# Shaping a nanobody interface against a Lar family protein

The target was a restriction alleviation protein of the Lar family from Enterobacterales, or possibly one domain of it: MNSLTYLEWMKHLPKDDGSYSSCECPACGKKGLSYQYFGFDNGDIGWKVIWCETCKSGVKISRTKILEGASRLIDFQEQERFFETKPELKLIV

The starting binder was a nanobody (VHH): QVQLQESGGGLVQAGGSLRLSCAVSGISVSIADNYWYRQAPGKQRELVAIIMEGGDIYYADSAKGRFTISRDNTKNTVYLQMDNLKPEDTAVYYCNARYLIKSYWGQGTQVTVSS

Structure prediction before any mutation:
Amino acid sequence: MNSLTYLEWMKHLPKDDGSYSSCECPACGKKGLSYQYFGFDNGDIGWKVIWCETCKSGVKISRTKILEGASRLIDFQEQERFFETKPELKLIV
Amino acid sequence: QVQLQESGGGLVQAGGSLRLSCAVSGISVSIADNYWYRQAPGKQRELVAIIMEGGDIYYADSAKGRFTISRDNTKNTVYLQMDNLKPEDTAVYYCNARYLIKSYWGQGTQVTVSS
């Protein structure tokens, strides 16, 4: 169960997105968080989800700067497919 | 069960205005990201506007300065105010709500702008 609040997630996350793979999950303690950026257009602002591959707990961040060179999903069908392949995610916002 | 129903489309002369409504049931609009898309015949569906659950608003370039997205949490309804309409705005307009991993679509409403 993802019983954490958005604020509790934010306290645990590194300030630099590049450190997620070495970050401990605040819900289960296991190391390794995954992330995916989502864009609105070709601009540098979008949103993201971050989740633990072990327990599938995660958080949605509705506004973020997208790192240069980072993979992002803009097309609505690609975004829908991403979530369809991950029905086990337990996100909060 | 989440349902979205668009209304407010129709035929309008160029330069005119329309307000589209998206009535939502089954979830609160305040916890979802709410989108308007449009699709002209033979074209891909394209983004028009977004209002995120946190209140951030984004517009496609074709909509900036002419269209306004908003929502009314009391009526659980998302709006798209379209001003200074052009024939190029002719399309079926769809609303979408995304709540976490799930996305929901309306059936669409036709907007036709005559010259």

Residues are numbered sequentially along each chain, without an antibody numbering scheme. All structures were modelled, and each effect on binding was a computed judgement of the predicted interface, not a measurement.

The binder's CDR2 lay across target Phe40, Trp47, Lys60, Ser62 and Arg63. CDR3 covered the nonpolar target residues Phe83, Leu91, Ile92 and Val93, and joined the framework in meeting a target helix bearing Phe76, Gln79 and Glu80. Every substitution was made in the binder, and each variant was compared with the baseline, the best design up to that point.

## CDR2 and the surface around target Phe40

Tyr58Phe left predicted binding essentially unchanged and was not kept. The CDR2 ring still rested on target Phe40, while its other neighbour changed from Ile45 to Asp41. The tyrosine hydroxyl therefore seemed to contribute little.

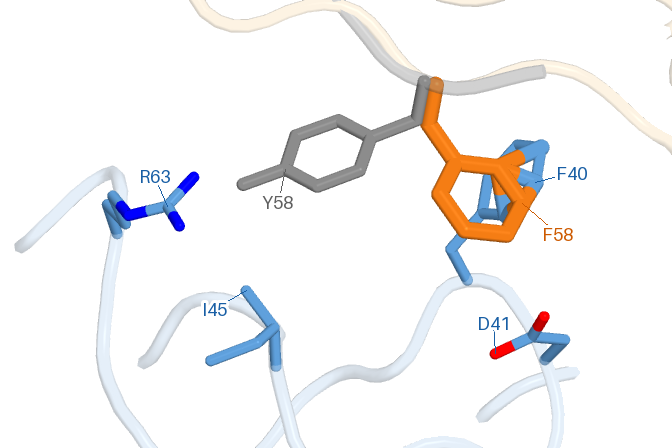
Tyr58Phe near target Phe40, Asp41 and Ile45, with the old side chain gray, the new one orange and target residues blue. Throughout, dashed lines are the polar contacts of just the one model drawn; the text counts only contacts that most of the models share.

Met52Arg/Ser103Pro was a better predicted binder and became the baseline. In CDR2, Met52 had touched target Phe40, Trp47 and Ser62. Arg52 kept the Phe40 contact and hydrogen-bonded to the Ser62 backbone, although its positive charge sat near target Lys60. In CDR3, Pro103 replaced serine's hydrogen bond to target Glu80 with packing against Phe76 and Glu80. The pose shifted, binder Leu100 gained a backbone hydrogen bond to target Lys60, and binder Asp33 lost its salt bridge to that lysine. Neither substitution could be credited alone.

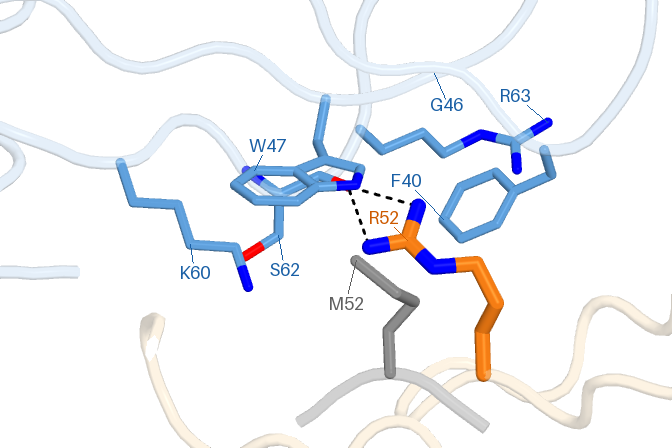
Met52Arg among target Phe40, Trp47, Lys60 and Ser62.

Asp56Ser/Tyr58Thr greatly reduced predicted binding. In the baseline, Asp56 formed a salt bridge with target Arg63, and Tyr58 lay against target Phe40 and Asp41. The variant could not be placed reliably, so its contacts were unknown, but these small, neutral side chains offered neither the charge nor the broad ring.

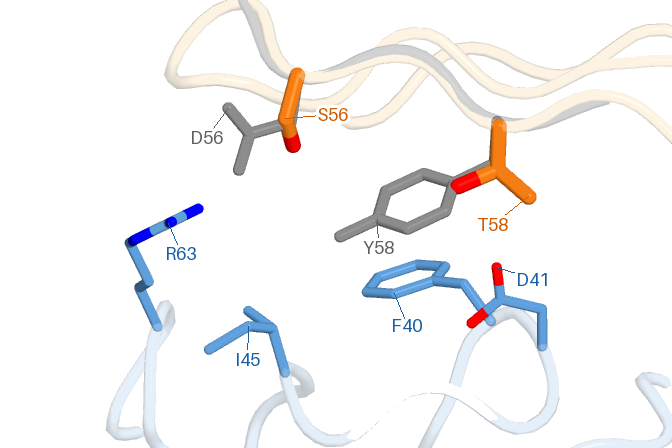
Asp56Ser/Tyr58Thr laid onto the earlier design's pose, beside target Phe40, Asp41 and Arg63.

Arg52Val was predicted to weaken binding. Valine only grazed target Ser62, giving up arginine's backbone hydrogen bond and its contact with target Phe40. The salt bridge from binder Asp33 to target Lys60 returned, but arginine's reach and hydrogen bonding apparently mattered more.

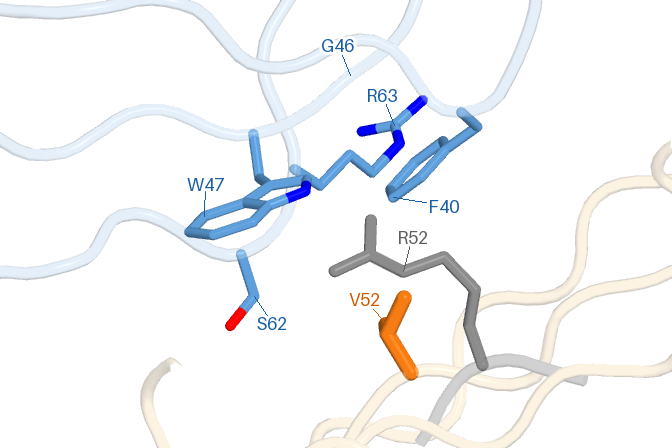
Arg52Val near target Phe40, Trp47 and Ser62.

With Gly54Thr, predicted binding improved, and the substitution was carried forward. Glycine had made no lasting contact from this CDR2 position, whereas threonine leaned against target Arg63. Binder Glu53 also recovered a hydrogen bond to target Ser62, and binder Tyr35 reached target Phe40. A small side chain probably filled unused space and may have steadied the loop.

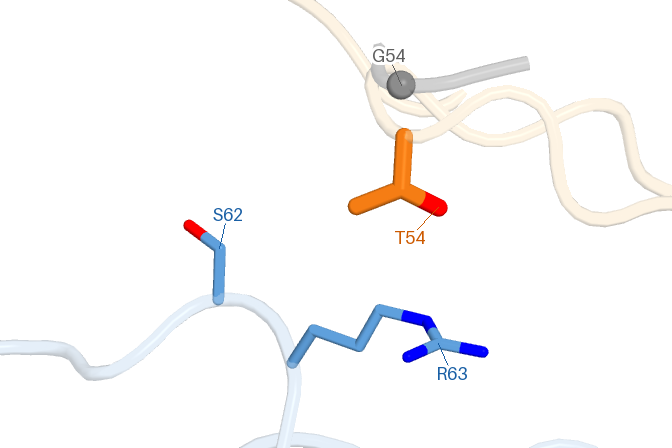
Gly54Thr beside target Ser62 and Arg63.

## Contacts around target Lys60, Asp41 and Glu80

Glu53Leu/Leu100Val was a much poorer predicted binder. Glu53 had supplied the hydrogen bond to target Ser62, while Leu100 in CDR3 had nestled against target Lys60, Leu91 and Val93. No dependable pose emerged for the variant. Leucine's side chain cannot hydrogen-bond, and valine has a shorter reach than leucine, so either change could have been responsible.

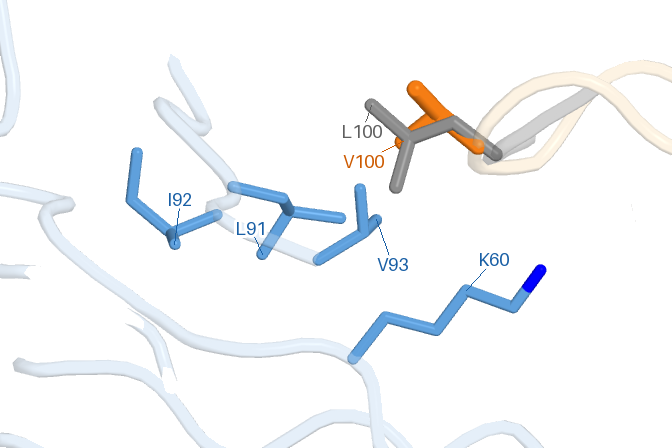
Leu100Val among target Lys60, Leu91, Ile92 and Val93.

Glu53Asp reduced predicted binding. The shorter acid still hydrogen-bonded to target Ser62, although binder Pro103, in another loop, lost contact with target Phe76. The local contacts did not explain the decline.

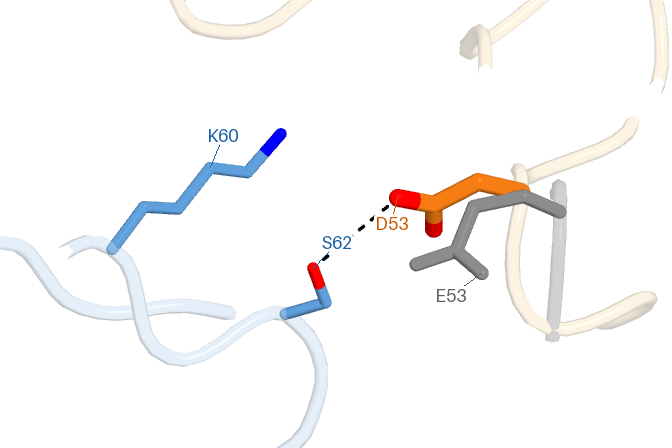
Glu53Asp near target Lys60 and Ser62.

Tyr58Arg was also predicted to weaken binding. Arginine stayed against target Phe40 and turned tyrosine's contact with Asp41 into a salt bridge. However, the pose moved, and binder Tyr35 lost both target Phe40 and Phe76. Given that phenylalanine had been tolerated, an aromatic ring appeared to suit this position better than a complementary charge.

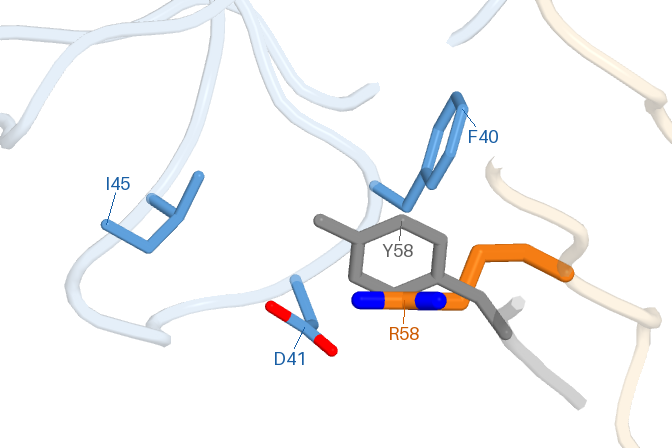
Tyr58Arg beside target Phe40, Asp41 and Ile45.

Pro103Arg gave a poorer predicted binder. Like proline, arginine touched target Phe76 and Glu80, and it added a hydrogen bond to Gln79. Meanwhile, binder Arg98 lost its own bond to Gln79 and its contact with Phe76. The new side chain may simply have displaced a useful neighbour.

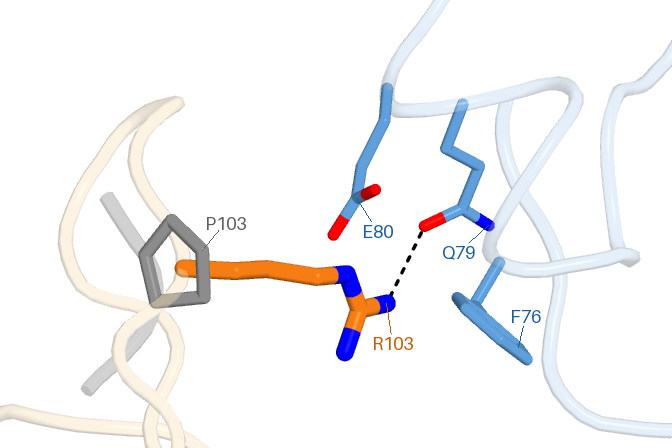
Pro103Arg against target Phe76, Gln79 and Glu80.

## The nonpolar patches and their charged borders

For Asp56Tyr/Ile101Trp, predicted binding fell sharply, and the model found no convincing placement. The pair removed the charge facing target Arg63 and enlarged a CDR3 side chain that had fitted among target Trp47, Phe83 and Leu91. Lost charge pairing and crowding were both plausible causes.

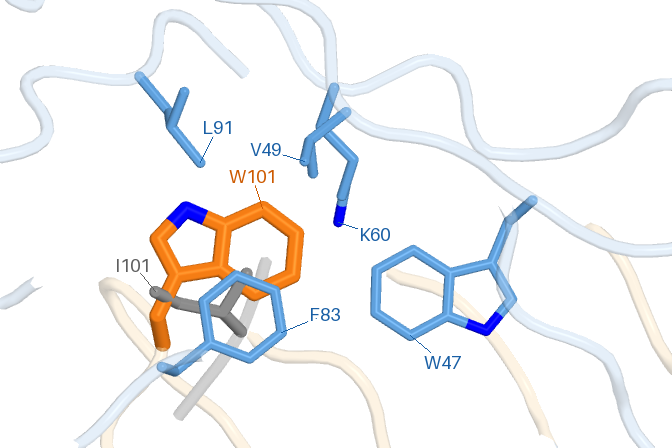
Ile101Trp among target Trp47, Phe83 and Leu91.

Asp56Met/Tyr58Leu was predicted to weaken binding greatly. Met56 merely brushed target Ile45 in place of the Arg63 salt bridge, and binder Thr54 also lost Arg63. Leu58 kept target Phe40 but not Asp41. Every variant lacking Asp56 had fared badly, suggesting that the acid mattered, although it was never replaced alone.

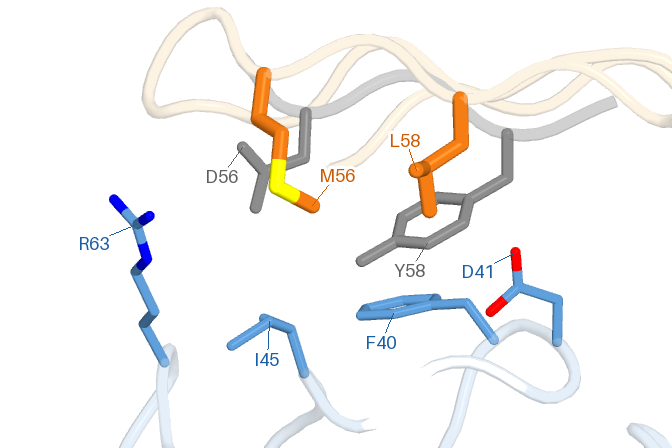
Asp56Met/Tyr58Leu near target Phe40, Asp41, Ile45 and Arg63.

Tyr35Leu/Tyr99Arg proved a far poorer predicted binder. Tyr35 in CDR1 had spanned target Phe40 and Phe76, and leucine held on to neither. Position 99 in CDR3 made only glancing contact with target Val93 before and after. Binder Arg98 also lost a salt bridge to target Glu80. The missing ring at 35 was the more visible explanation, but an effect of Arg99 could not be excluded.

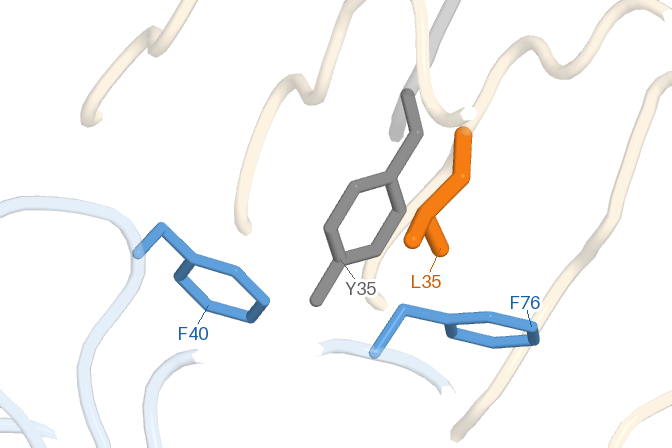
Tyr35Leu near target Phe40 and Phe76.

Leu100Phe reduced predicted binding. Phenylalanine preserved the backbone hydrogen bond to target Lys60 and the contacts with Lys60, Leu91 and Val93, and it also reached Ile92. The contacts offered no clear reason for the loss, though a flat ring may have fitted less well than leucine.

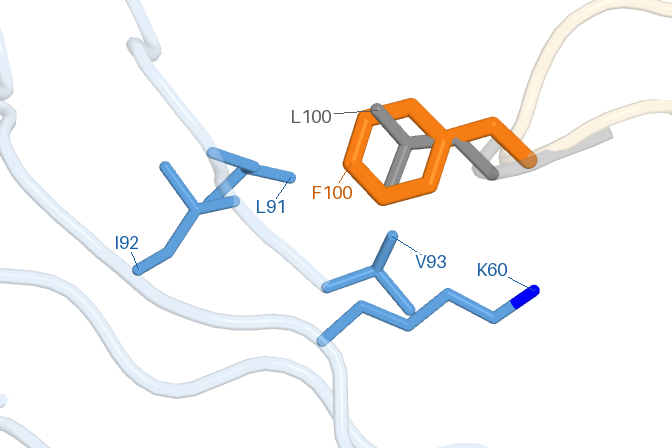
Leu100Phe against target Lys60, Leu91, Ile92 and Val93.

Pro103Val was a poorer predicted binder. Valine touched target Phe76 and Glu80 just as proline had, but binder Leu100 lost its backbone bond to target Lys60, and binder Ile101 left target Trp47. Since both valine and arginine disturbed other CDR3 contacts, proline's rigid backbone probably helped to shape the loop.

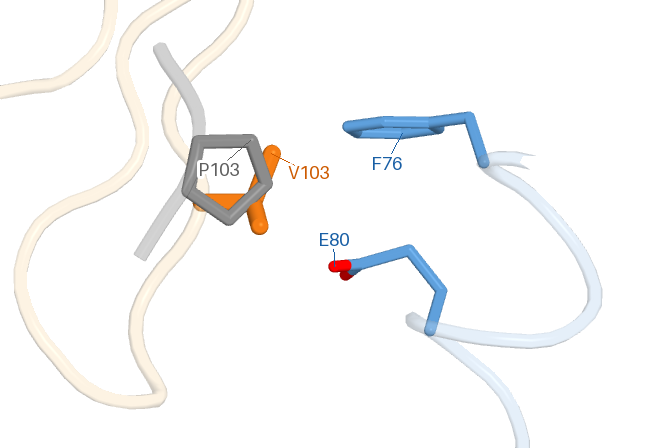
Pro103Val beside target Phe76 and Glu80.

Ile101Ser caused a large drop in predicted binding. Of isoleucine's target partners, Trp47, Phe83 and Leu91, serine retained only Phe83. Nearby, binder Arg98 and Leu100 lost their hydrogen bonds to target Gln79 and Lys60, respectively. A small polar group presumably left this greasy patch underfilled and loosened CDR3.

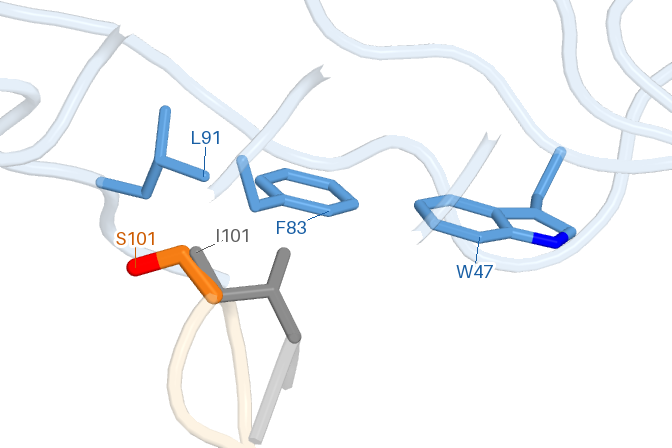
Ile101Ser among target Trp47, Phe83 and Leu91.

## The target Ser62 loop and the helix face

With Arg52Leu, predicted binding was greatly reduced. Leucine lay against target Arg63 instead of reaching Phe40 and the Ser62 backbone. Binder Glu53 lost its bond to Ser62, and binder Thr54 lost Arg63. As with valine, a shorter nonpolar residue seemed unable to do arginine's job, even though it removed the like charge near target Lys60.

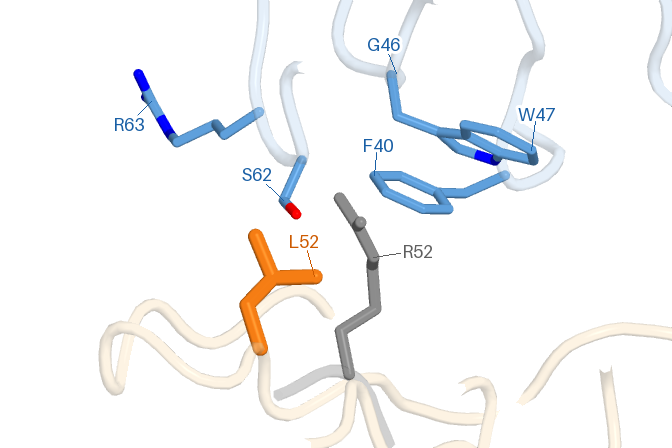
Arg52Leu near target Phe40, Trp47, Ser62 and Arg63.

Tyr35Asn/Tyr58Arg was a much poorer predicted binder. Asn35 made no stable contact where tyrosine had met target Phe40 and Phe76. In an altered pose, Arg58 left target Asp41, touched both phenylalanines and hydrogen-bonded to the Phe40 backbone. The decline exceeded that of Tyr58Arg alone, supporting a role for the ring at 35.

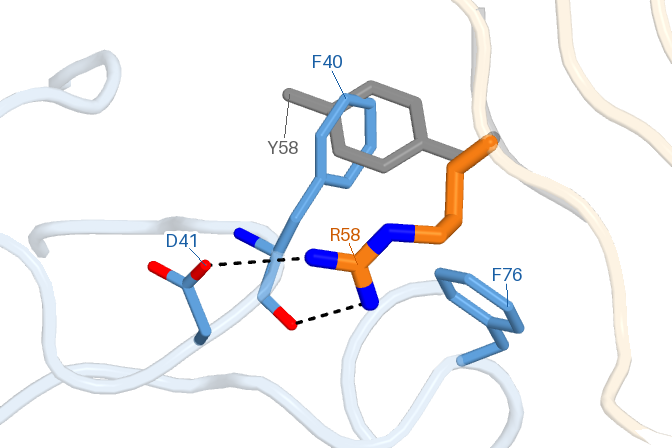
Tyr58Arg near target Phe40, Asp41 and Phe76, with the old binder laid onto the new pose.

Glu53Asp/Asn96Lys was predicted to strengthen binding and became the baseline. Asn96 in CDR3 had only skimmed target Phe76, whereas Lys96 formed a salt bridge with target Glu80. Asp53 kept the hydrogen bond to target Ser62 and added a salt bridge to Lys60. As the pose shifted, binder Asp33 rejoined Lys60 and binder Arg98 moved from target Phe76 to Phe83, while binder Tyr35 lost target Phe40. Because Glu53Asp alone had been unfavourable, Lys96 evidently made the difference, although it was never tried alongside Glu53.

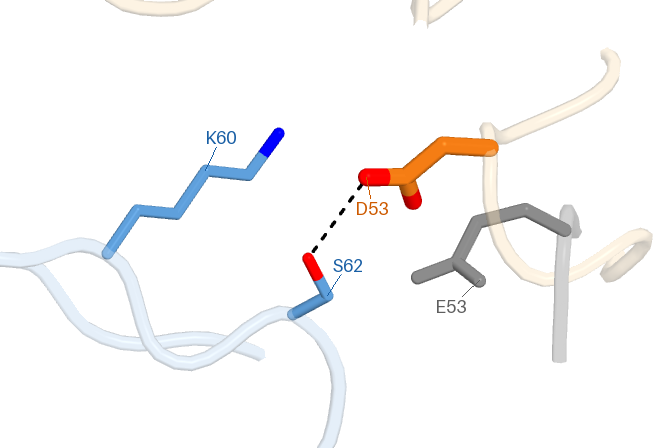
Glu53Asp beside target Lys60 and Ser62.

## What the target favours

The best design carried Met52Arg/Glu53Asp/Gly54Thr/Asn96Lys/Ser103Pro. It was a far better predicted binder than the starting nanobody, and its interface was modelled with confidence.

Its sequence was: QVQLQESGGGLVQAGGSLRLSCAVSGISVSIADNYWYRQAPGKQRELVAIIRDTGDIYYADSAKGRFTISRDNTKNTVYLQMDNLKPEDTAVYYCKARYLIKPYWGQGTQVTVSS

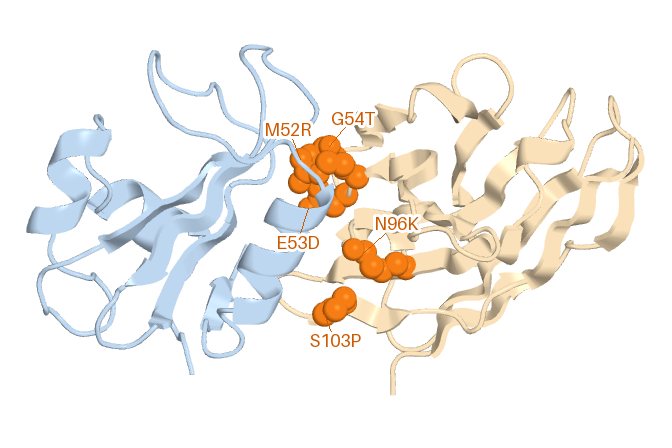
The whole final complex, with the target pale blue, the binder pale orange and side chains that differ from the start shown as orange spheres.

The predictions favoured a nonpolar CDR3 tip bordered by matched charges. Binder Leu100 and Ile101 supplied medium-sized aliphatic side chains for the target patch of Phe83, Leu89, Leu91, Ile92 and Val93. Around it, binder Lys96 and Arg98 paired with target Glu80, binder Asp33 and Asp53 with target Lys60, and binder Asp56 with target Arg63.

In CDR2, the preferred residues were arginine at 52, reaching target Phe40, Trp47 and the Ser62 backbone; threonine at 54, against target Ser62 and Arg63; and an aromatic ring at 58, over target Phe40. Binder Pro103 and Tyr35 also appeared worth keeping, although neither was a principal contact in the final pose.

The predictions argued against branched nonpolar residues at binder position 52, an aromatic ring at 100, a small polar residue at 101 and, less certainly, removal of the acid at 56. An added salt bridge or hydrogen bond was not enough to improve predicted binding when neighbouring contacts were lost in exchange, as with arginine at 58 or 103.